The target is the AbiEi antitoxin, a transcriptional regulator of a type IV toxin-antitoxin system from Acinetobacter.

Target sequence: MLNIAKAVQERVKEFHLGHVFSVDEFKQLGKVEAVYQELHRLNEEGVINRIQHGVYYKPEPNRMLKGRYLSPDVYEVVKVIAEKNGELIQVHGGMAANRLKLSTQVPVMAVFYTSGNSREFSIGGTQVRLLHTKNSKFFQYPFNSRVGMAISALLFLGKESVDLNMVKKLEKTLTSEEWILLYQSSLPAWLHKLLDDQKTKFYF

Starting nanobody, numbered sequentially rather than by an antibody scheme: EVQLVESGGGLVQAGGSLRLSCAASGSIFSLNVVGWYRQAPGKQRVVVASINPGGDTLYSNSVKGRFTISRDNAKNTVYLQMNSLKPEDTAVYYCWLITPSAEKYWGQGTQVTVSS

In silico complex, binder last:
């Protein structure tokens, strides 16, 4: 006899500390109300923490602050939310530029592009904003991949801000394979031209 | 796991032609950038040509106008037509594939030797 509560408990035991997951982890069990009931019970016990409806994480103790827990990884939470909703996502250009060392500005909040609706929420004290875009160029590559972030950063900074020195910095940051992916991507004409002027890794 | 198998290499006189083929095993060839690198003796491996899922091609300047890359997604195969071969084209040619996640895969390589 299938016991939904036991199945959920056993699966959660297998998760590493800090693991972010959604109710979809258990959809093959078929009894969604029973799954939610057990997830609620595990949340009351502190075995898991609820981030938002249908999204949870397995808390990881803070090794430096006894009795406290690490906040969930914002990038993992956003990834799980997007998967649950069937949304495409990418790191917003400002954050991407910082992460690729093209900009020294430190973002105040976490911002991401989405194919879904724009919205805001908080994750462990971090304000998160999802911004809708129709521009499919932002979604050519996996979320948080270096090539995906490169496109996001370059499109955000735009024609007037992207120069040859910035492209040189990016070329040094990316592997030759990542550079080939970038160069072969669907990009605006101004960006392709600029990359053509700086084709050091593809040219010998 | 993706496996790549090259064929079509060999010995050819300068000015001649060869056609390289690379068959990919695995499920999602059509989503990947595929292409050719070559490695001459004592040199590092350098890109020759690549083709993206949409059919856009890139060539190194040393082969542009002489080599043509193409793909057949139904056969999971990428081709390199090499014309007007020069002794400088002598190298081991490697098929390569890069996923949208930037995971790279290499073939075993096929020797191309262009003699005088």
């Amino acid at each position: 006899m299938l016991n939904i509560a036991k199945a959920v408990q056993e699966r959660v035991k297998e998760f590493h500390l800090g693991h972010v997951f959604s109710v979809d982890e258990f959809k093959q069990l078929g009894k969604v109300e029973a799954v939610y009931q057990e997830l609620h019970r595990l949340n009351e016990e502190g075995v898991i923490n609820r981030i938002q409806h249908g999204v949870y994480y397995k808390p990881e103790p803070n090794r430096m602050l006894k009795g406290r827990y690490l906040s969930p990884d914002v990038y993992e939470v956003v990834k799980v939310i997007a998967e649950k909703n069937g949304e495409l996502i990418q790191v917003h250009g400002g954050m991407a530029a910082n992460r690729l060392k093209l900009s020294t500005q430190v973002p105040v909040m976490a911002v991401f592009y989405t194919s879904g609706n724009s919205r805001e929420f908080s994750i462990g004290g971090t304000q998160v904003r999802l911004l809708h875009t129709k521009n499919s160029k932002f979604f050519q590559y996996p979320f948080n991949s270096r090539v995906g972030m490169a496109i996001s950063a370059l499109l955000f900074l735009g024609k007037e801000s992207v120069d040859l020195n910035m492209v040189k910095k990016l070329e040094k940051t990316l592997t030759s394979e990542e550079w080939i992916l970038l160069y072969q991507s669907s990009l605006p004409a101004w960006l392709h031209k600029l990359l053509d002027d700086q084709k050091t890794k593809f040219y010998f | 796991e993706v496996q790549l198998v090259e064929s079509g290499g060999g010995l050819v006189q300068a000015g001649g032609s060869l056609r390289l083929s690379c068959a990919a095993s695995g499920s999602i060839f059509s989503l990947n950038v595929v292409g050719w690198y070559r490695q001459a003796p004592g040199k590092q491996r350098v890109v020759v040509a690549s083709i993206n899922p949409g059919g856009d091609t890139l060539y190194s300047n040393s082969v542009k106008g002489r080599f043509t890359i193409s793909r057949d997604n139904a056969k999971n195969t990428v081709y390199l037509q090499m014309n007007s071969l020069k002794p400088e084209d002598t190298a081991v040619y490697y098929c390569w594939l890069i996923t949208p996640s930037a995971e790279k895969y290499w073939g075993q390589g096929t020797q191309v030797t262009v003699s005088s």

Every structure here, and every rise or fall in binding, is computed rather than measured.

## Trial 1: positions 33, 59 and 104

With V33->W, Y59->F and K104->R in the binder, predicted binding comes out far weaker than for the starting design. Originally, V33 in CDR1 rests against the target's L181, K104 in CDR3 forms a salt bridge with the target's E177, and Y59 in CDR2 makes no lasting contact. The variant cannot be placed reliably. Tryptophan may be too bulky, but we cannot separate the three substitutions. The start remains our working design.

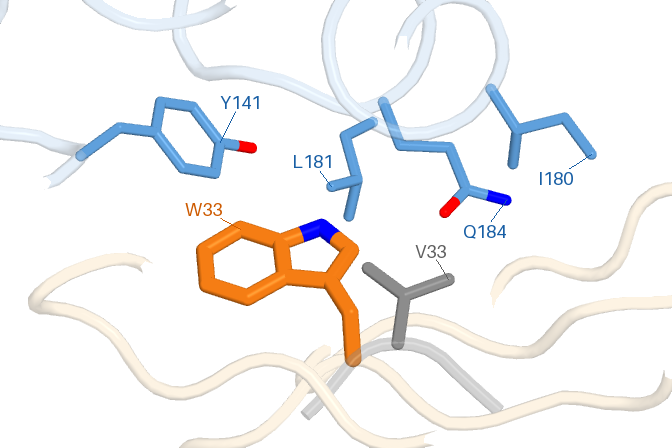
V33->W beside the target's I180, L181 and Q184, with the old side chain gray, the new one orange and target residues blue. Throughout, dashed lines are the polar contacts of just the one model drawn; some don't hold up in repeat predictions, and the text doesn't count them.

## Trial 2: positions 59, 98 and 99

We assess Y59->F, I98->V and T99->E, and the computed verdict is a large loss. In the working design's CDR3, I98 lies against the target's E177 and L181, while T99 grazes L181. No dependable binding position emerges afterward. Valine offers less nonpolar surface, and glutamate brings negative charge toward an acidic patch, so either could contribute.

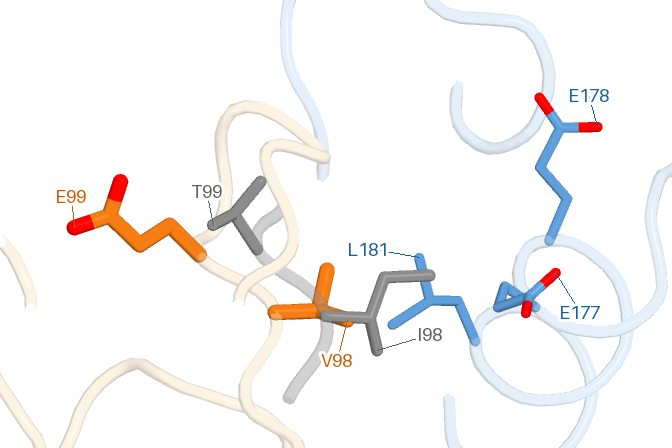
I98->V and T99->E, with the target's E177, E178 and L181.

## Trial 3: position 100

Upon P100->W, the complex is predicted to form far less readily. This CDR3 proline only brushes the target's Y141, P142 and L181, and the variant's placement is uncertain. Proline restricts the backbone, so the loop may need its stiffness, or may lack room for tryptophan.

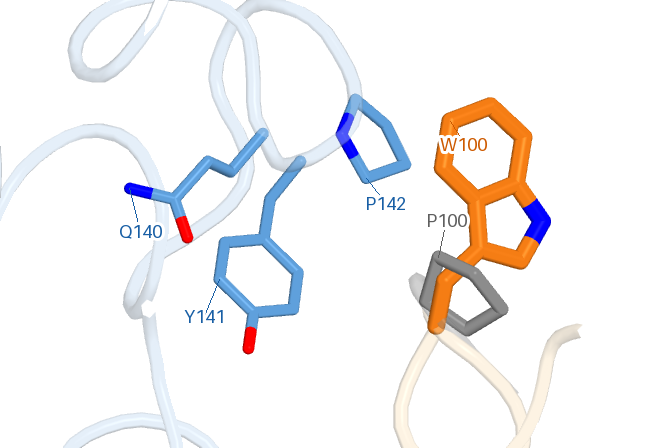
P100->W near the target's Q140, Y141 and P142.

## Trial 4: position 33

A note on V33->M: predicted binding goes down sharply. Valine meets the target's L181, whereas the methionine variant finds no convincing fit. Both side chains are hydrophobic, so this single substitution suggests that valine's compact shape matters. That would also fit the result with tryptophan.

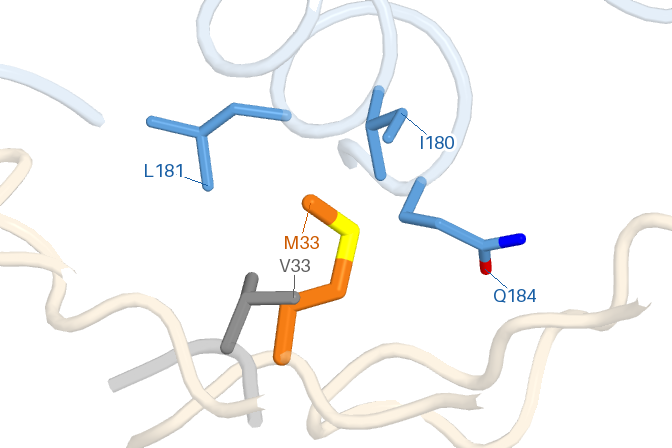
V33->M alongside the target's I180, L181 and Q184.

## Trial 5: position 102

With A102->R, modelled binding comes out far weaker than for the working design. A102, in CDR3, lightly touches the target's E178 and L181. We might expect arginine to pair with that glutamate, but there is no reliable complex to show such a pair. Perhaps a small side chain matters more here than a complementary charge.

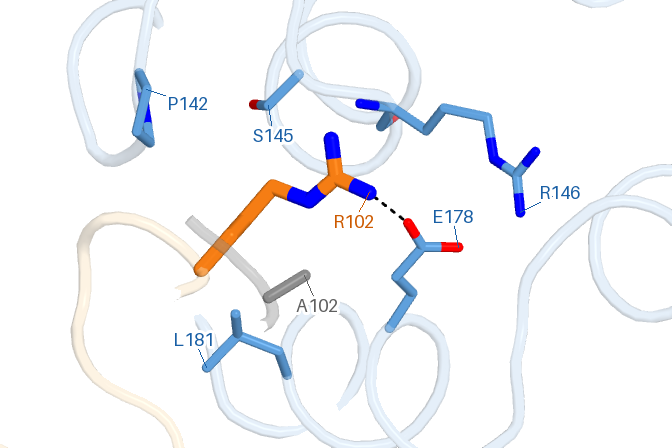
A102->R among the target's P142, R146, E178 and L181.

## Trial 6: positions 58, 98 and 104

For L58->G, I98->N and K104->R, the predicted verdict is a heavy loss. L58 in CDR2 normally nestles against the target's Y183, Q184 and F202. Glycine removes that side chain, asparagine makes position 98 polar, and arginine keeps the charge at 104 in a different shape. Lost hydrophobic packing is a plausible cause, though the new contacts cannot be established.

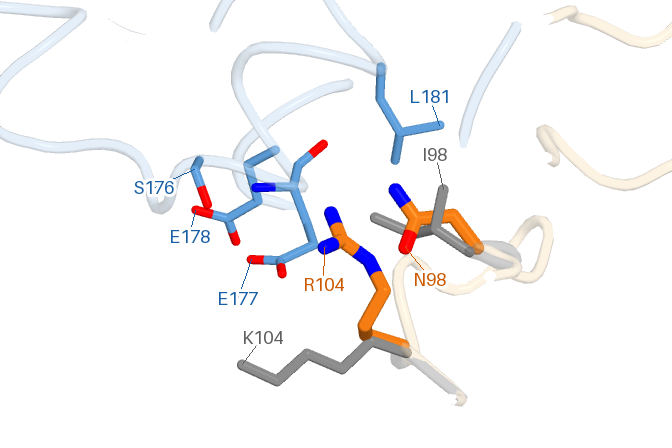
I98->N and K104->R overlaid on the earlier complex, near the target's E177, E178 and L181.

## Trial 7: positions 50, 59 and 101

Upon S50->R, Y59->G and S101->L, the complex is expected to form less readily. Beforehand, S50 in CDR2 hydrogen bonds to the target's Q184, and S101 in CDR3 skims the target's P142. The variant has no well-defined placement. Arginine might crowd the serine's site, or glycine might loosen CDR2.

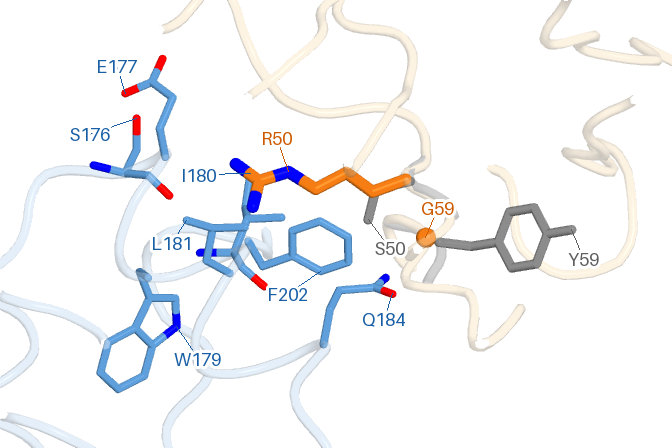
S50->R and Y59->G superimposed on the earlier complex, with the target's I180, Q184 and F202.

## Trial 8: positions 50, 98 and 101

Turning to S50->G, I98->R and S101->D, we note that computed binding falls steeply. Glycine lacks the hydroxyl that bonds to the target's Q184, arginine puts charge where isoleucine meets the target's L181, and aspartate adds charge at the interface edge. Without a trustworthy structure, we cannot apportion the loss. The working design is still the starting sequence.

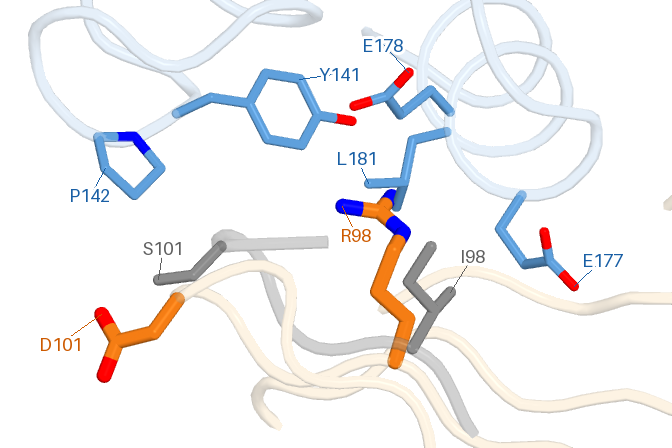
I98->R and S101D laid over the earlier complex, with the target's P142, E177 and L181.

## Trial 9: position 104

With K104->M, predicted binding comes out far stronger than for the working design. Methionine gives up the salt bridge to the target's E177, yet still lies against that residue and also reaches the target's F204. Elsewhere, the binder's V33, Y37 and Q44 gain contacts with the target's Q184, F204 and Y203 respectively, while the binder's V46 loses F204.

An exposed salt bridge often contributes little, because both charges are already well solvated by water. A flexible nonpolar chain against an aromatic ring may be worth more here. We carry M104 forward.

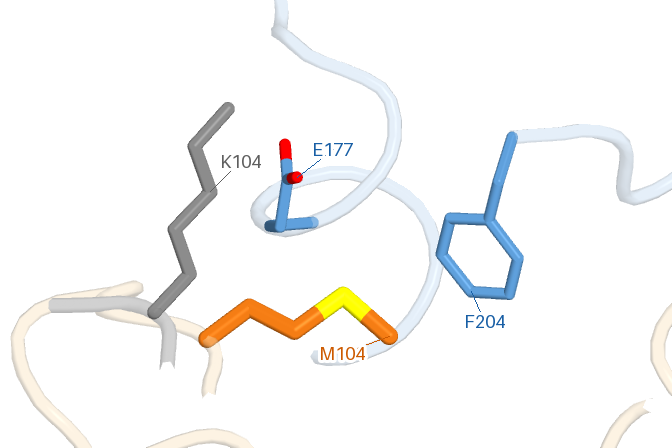
K104->M with the target's E177 and F204.

## Trial 10: position 56

We assess D56->N, and the computed verdict is a gain. This CDR2 position only grazes the target's Q184, before and after, while the binder's W96 picks up a contact with the target's F204. Removing a negative charge at nearly constant size may help, but the local contacts do not explain the result. N56 joins M104 in the working design.

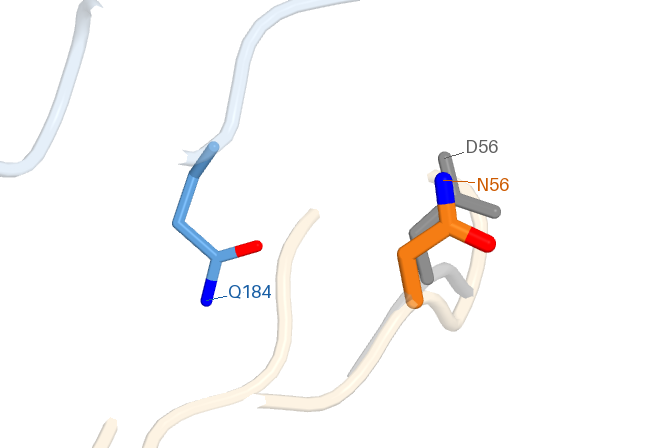
D56->N beside the target's Q184.

## Trial 11: position 50

Upon S50->N, the modelled complex forms less readily. Asparagine keeps the hydrogen bond to the target's Q184, and the binder's N52 and L58 even add contacts there. However, the framework residues Y37, Q44 and R45 lose their hold on the target's terminal Y203 and F204, including a backbone hydrogen bond. The amide may shift the binder toward Q184 at the expense of that tail.

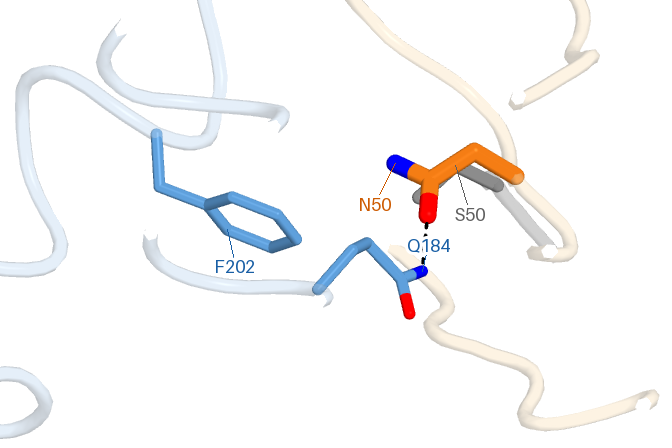
S50->N with the target's Q184 and F202.

## Trial 12: positions 98, 99 and 104

A note on I98->L, T99->D and M104->A: predicted binding goes down. Leucine keeps isoleucine's contacts with the target's E177, I180 and L181, and position 99 remains marginal. Alanine, though, loses the target's F204 and scarcely reaches E177.

The binder's R45 and V47 also let go of F204, and its V33 loses L181, although its N56 gains a backbone hydrogen bond to the target's Q184. Shortening residue 104 is a reasonable suspect, but it is not tested alone.

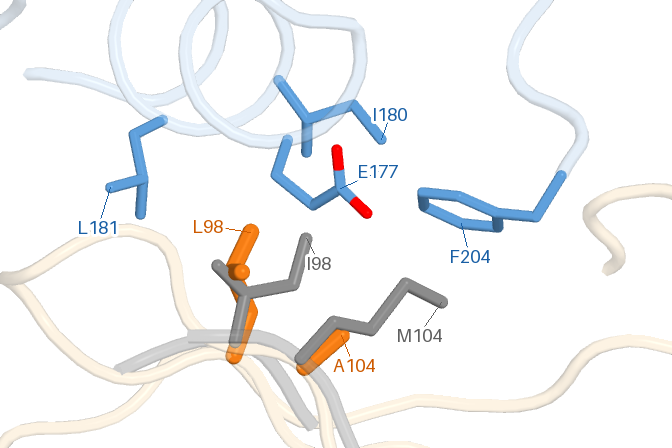
I98->L and M104->A beside the target's E177, I180, L181 and F204.

## Trial 13: position 100

With P100->W, now alongside N56 and M104, computed binding comes out far weaker than for the working design. This time tryptophan settles against the target's Y141 and P142, which proline only brushes. Meanwhile, the binder's K64 comes near the target's K199, bringing two positive charges together. That repulsion may contribute, but losses in both backgrounds suggest that the loop benefits from proline itself.

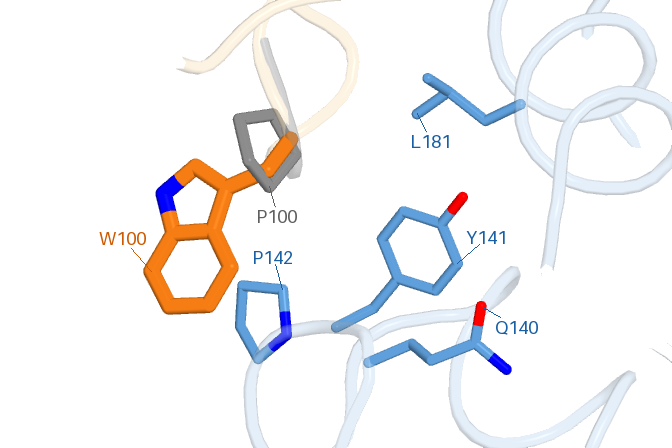
P100->W with the target's Y141, P142 and L181.

## Trial 14: position 50

For S50->R alone, the predicted verdict is a large loss. Serine bonds to the target's Q184, while the arginine variant cannot be positioned with any certainty. Unlike trial 7, this isolates the arginine, and suggests that the site cannot accommodate a long, positive side chain.

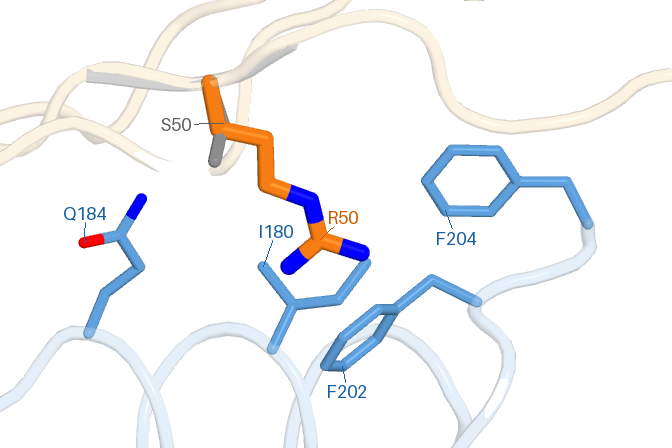
S50->R overlaid on the earlier complex, with the target's I180, Q184, F202 and F204.

## Trial 15: positions 58, 98 and 99

Upon L58->T, I98->R and T99->L, the complex is predicted to form much less readily. In the working design, L58 leans on the target's aromatic Y183 and F202, and I98 covers the target's E177, I180 and L181. No credible arrangement emerges for the variant. Making both positions more polar probably costs packing that a leucine at peripheral position 99 cannot replace.

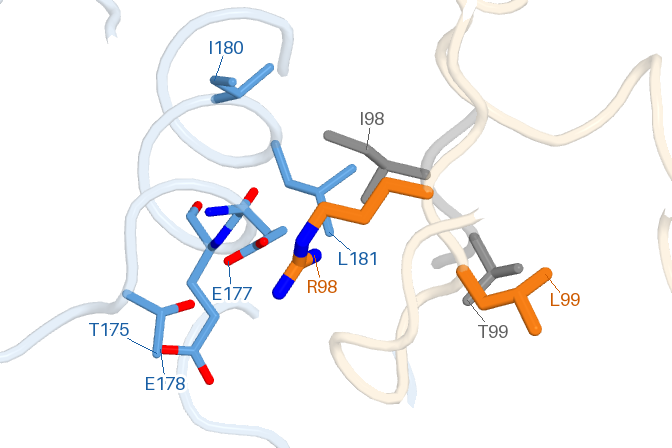
I98->R and T99->L superimposed on the earlier complex, near the target's E177, I180 and L181.

## Trial 16: position 98

For I98->Y, we note that modelled binding drops sharply. Isoleucine fits against the target helix carrying E177, I180 and L181, but the tyrosine variant's contacts remain unresolved. A broad ring with a polar tip may be too large for a spot that suits a branched aliphatic chain.

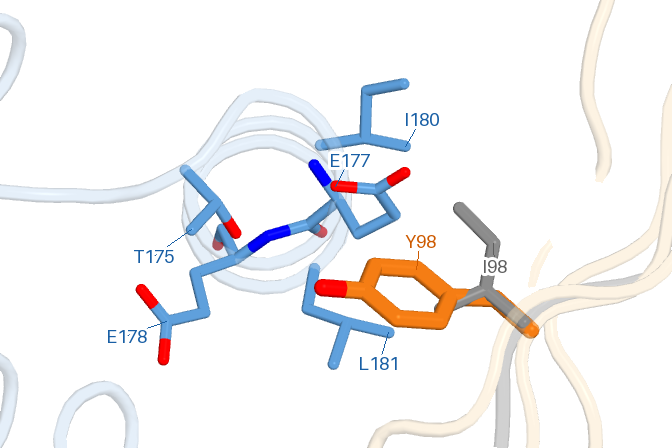
I98->Y laid over the earlier complex, with the target's E177, I180 and L181.

## Trial 17: positions 50, 96 and 104

With S50->D, W96->G and M104->I, predicted binding comes out stronger than for the working design. D50 keeps the hydrogen bond to the target's Q184, adds a backbone hydrogen bond to it, and both touches and hydrogen bonds to the target's Y203. In CDR3, positions 96 and 104 give up the target's F204, though I104 stays against E177.

The framework contacts rearrange as well. The binder's Y37 moves from F204 to the target's I180, and its V46 and V47 engage F204 and Y203 as its Q44 and R45 release them. Aspartate is a short hydrogen bond acceptor, and removing tryptophan may let the target's tail resettle, but no substitution can take the credit alone. All three enter the working design.

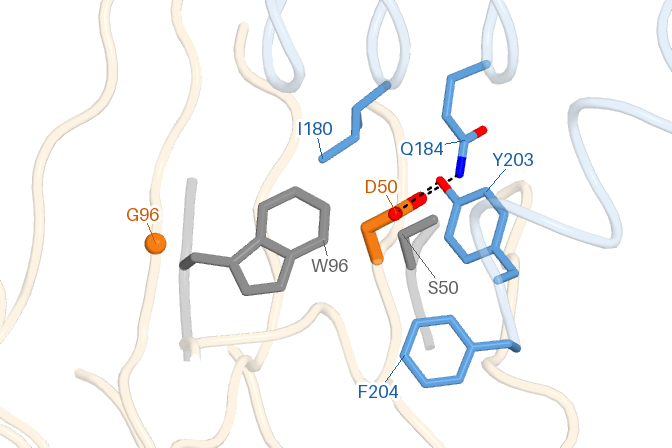
S50->D and W96->G with the target's I180, Q184, Y203 and F204.

## Trial 18: position 50

We assess D50->Q, and the computed verdict is a large loss. Aspartate links the target's Q184 and Y203, whereas glutamine yields no reliable complex. Glutamine is longer and uncharged, so reach, charge or both may matter. As asparagine and arginine also suggest, being able to form hydrogen bonds is not enough here. We keep D50.

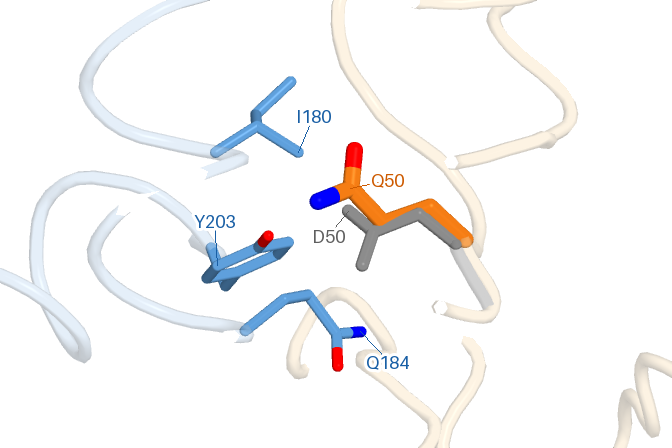
D50->Q overlaid on the earlier complex, with the target's I180, Q184 and Y203.

## What the predictions favor

The best design comes from trial 17. It carries S50->D, D56->N, W96->G and K104->I relative to the start, and is predicted to bind far better, with a confidently modelled interface.

Final sequence: EVQLVESGGGLVQAGGSLRLSCAASGSIFSLNVVGWYRQAPGKQRVVVADINPGGNTLYSNSVKGRFTISRDNAKNTVYLQMNSLKPEDTAVYYCGLITPSAEIYWGQGTQVTVSS

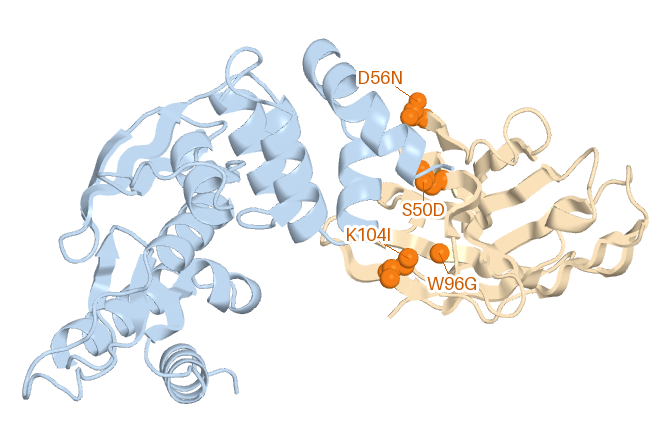
The whole final complex, with the target pale blue, the binder pale orange and side chains that differ from the start as orange spheres.

The predictions favor closely fitting nonpolar side chains against the target's helix around E177, I180 and L181. The binder supplies a compact valine at 33 and an isoleucine at 98, supported by Y37, P100 and a small A102. At 104, methionine is preferred to lysine despite the nearby glutamate, and isoleucine serves in the final combination.

The target's Q184 calls for short polar partners, provided by the binder's D50, N52 and N56. Its aromatic Y183, F202, Y203 and F204 are covered by the binder's L58, V46 and V47, with a backbone hydrogen bond from N61 to Y203. Tryptophan at binder position 96 is dispensable, at least alongside D50 and I104.

In the binder, the predictions argue against larger residues at 33, tyrosine at 98, tryptophan at 100, arginine at 102, and asparagine, glutamine or arginine at 50. Polar replacements at 98 and smaller residues at 58 also look unfavorable, although they appear only in combinations. Overall, this surface appears to reward snug packing and short hydrogen bonding side chains more than added bulk or positive charge.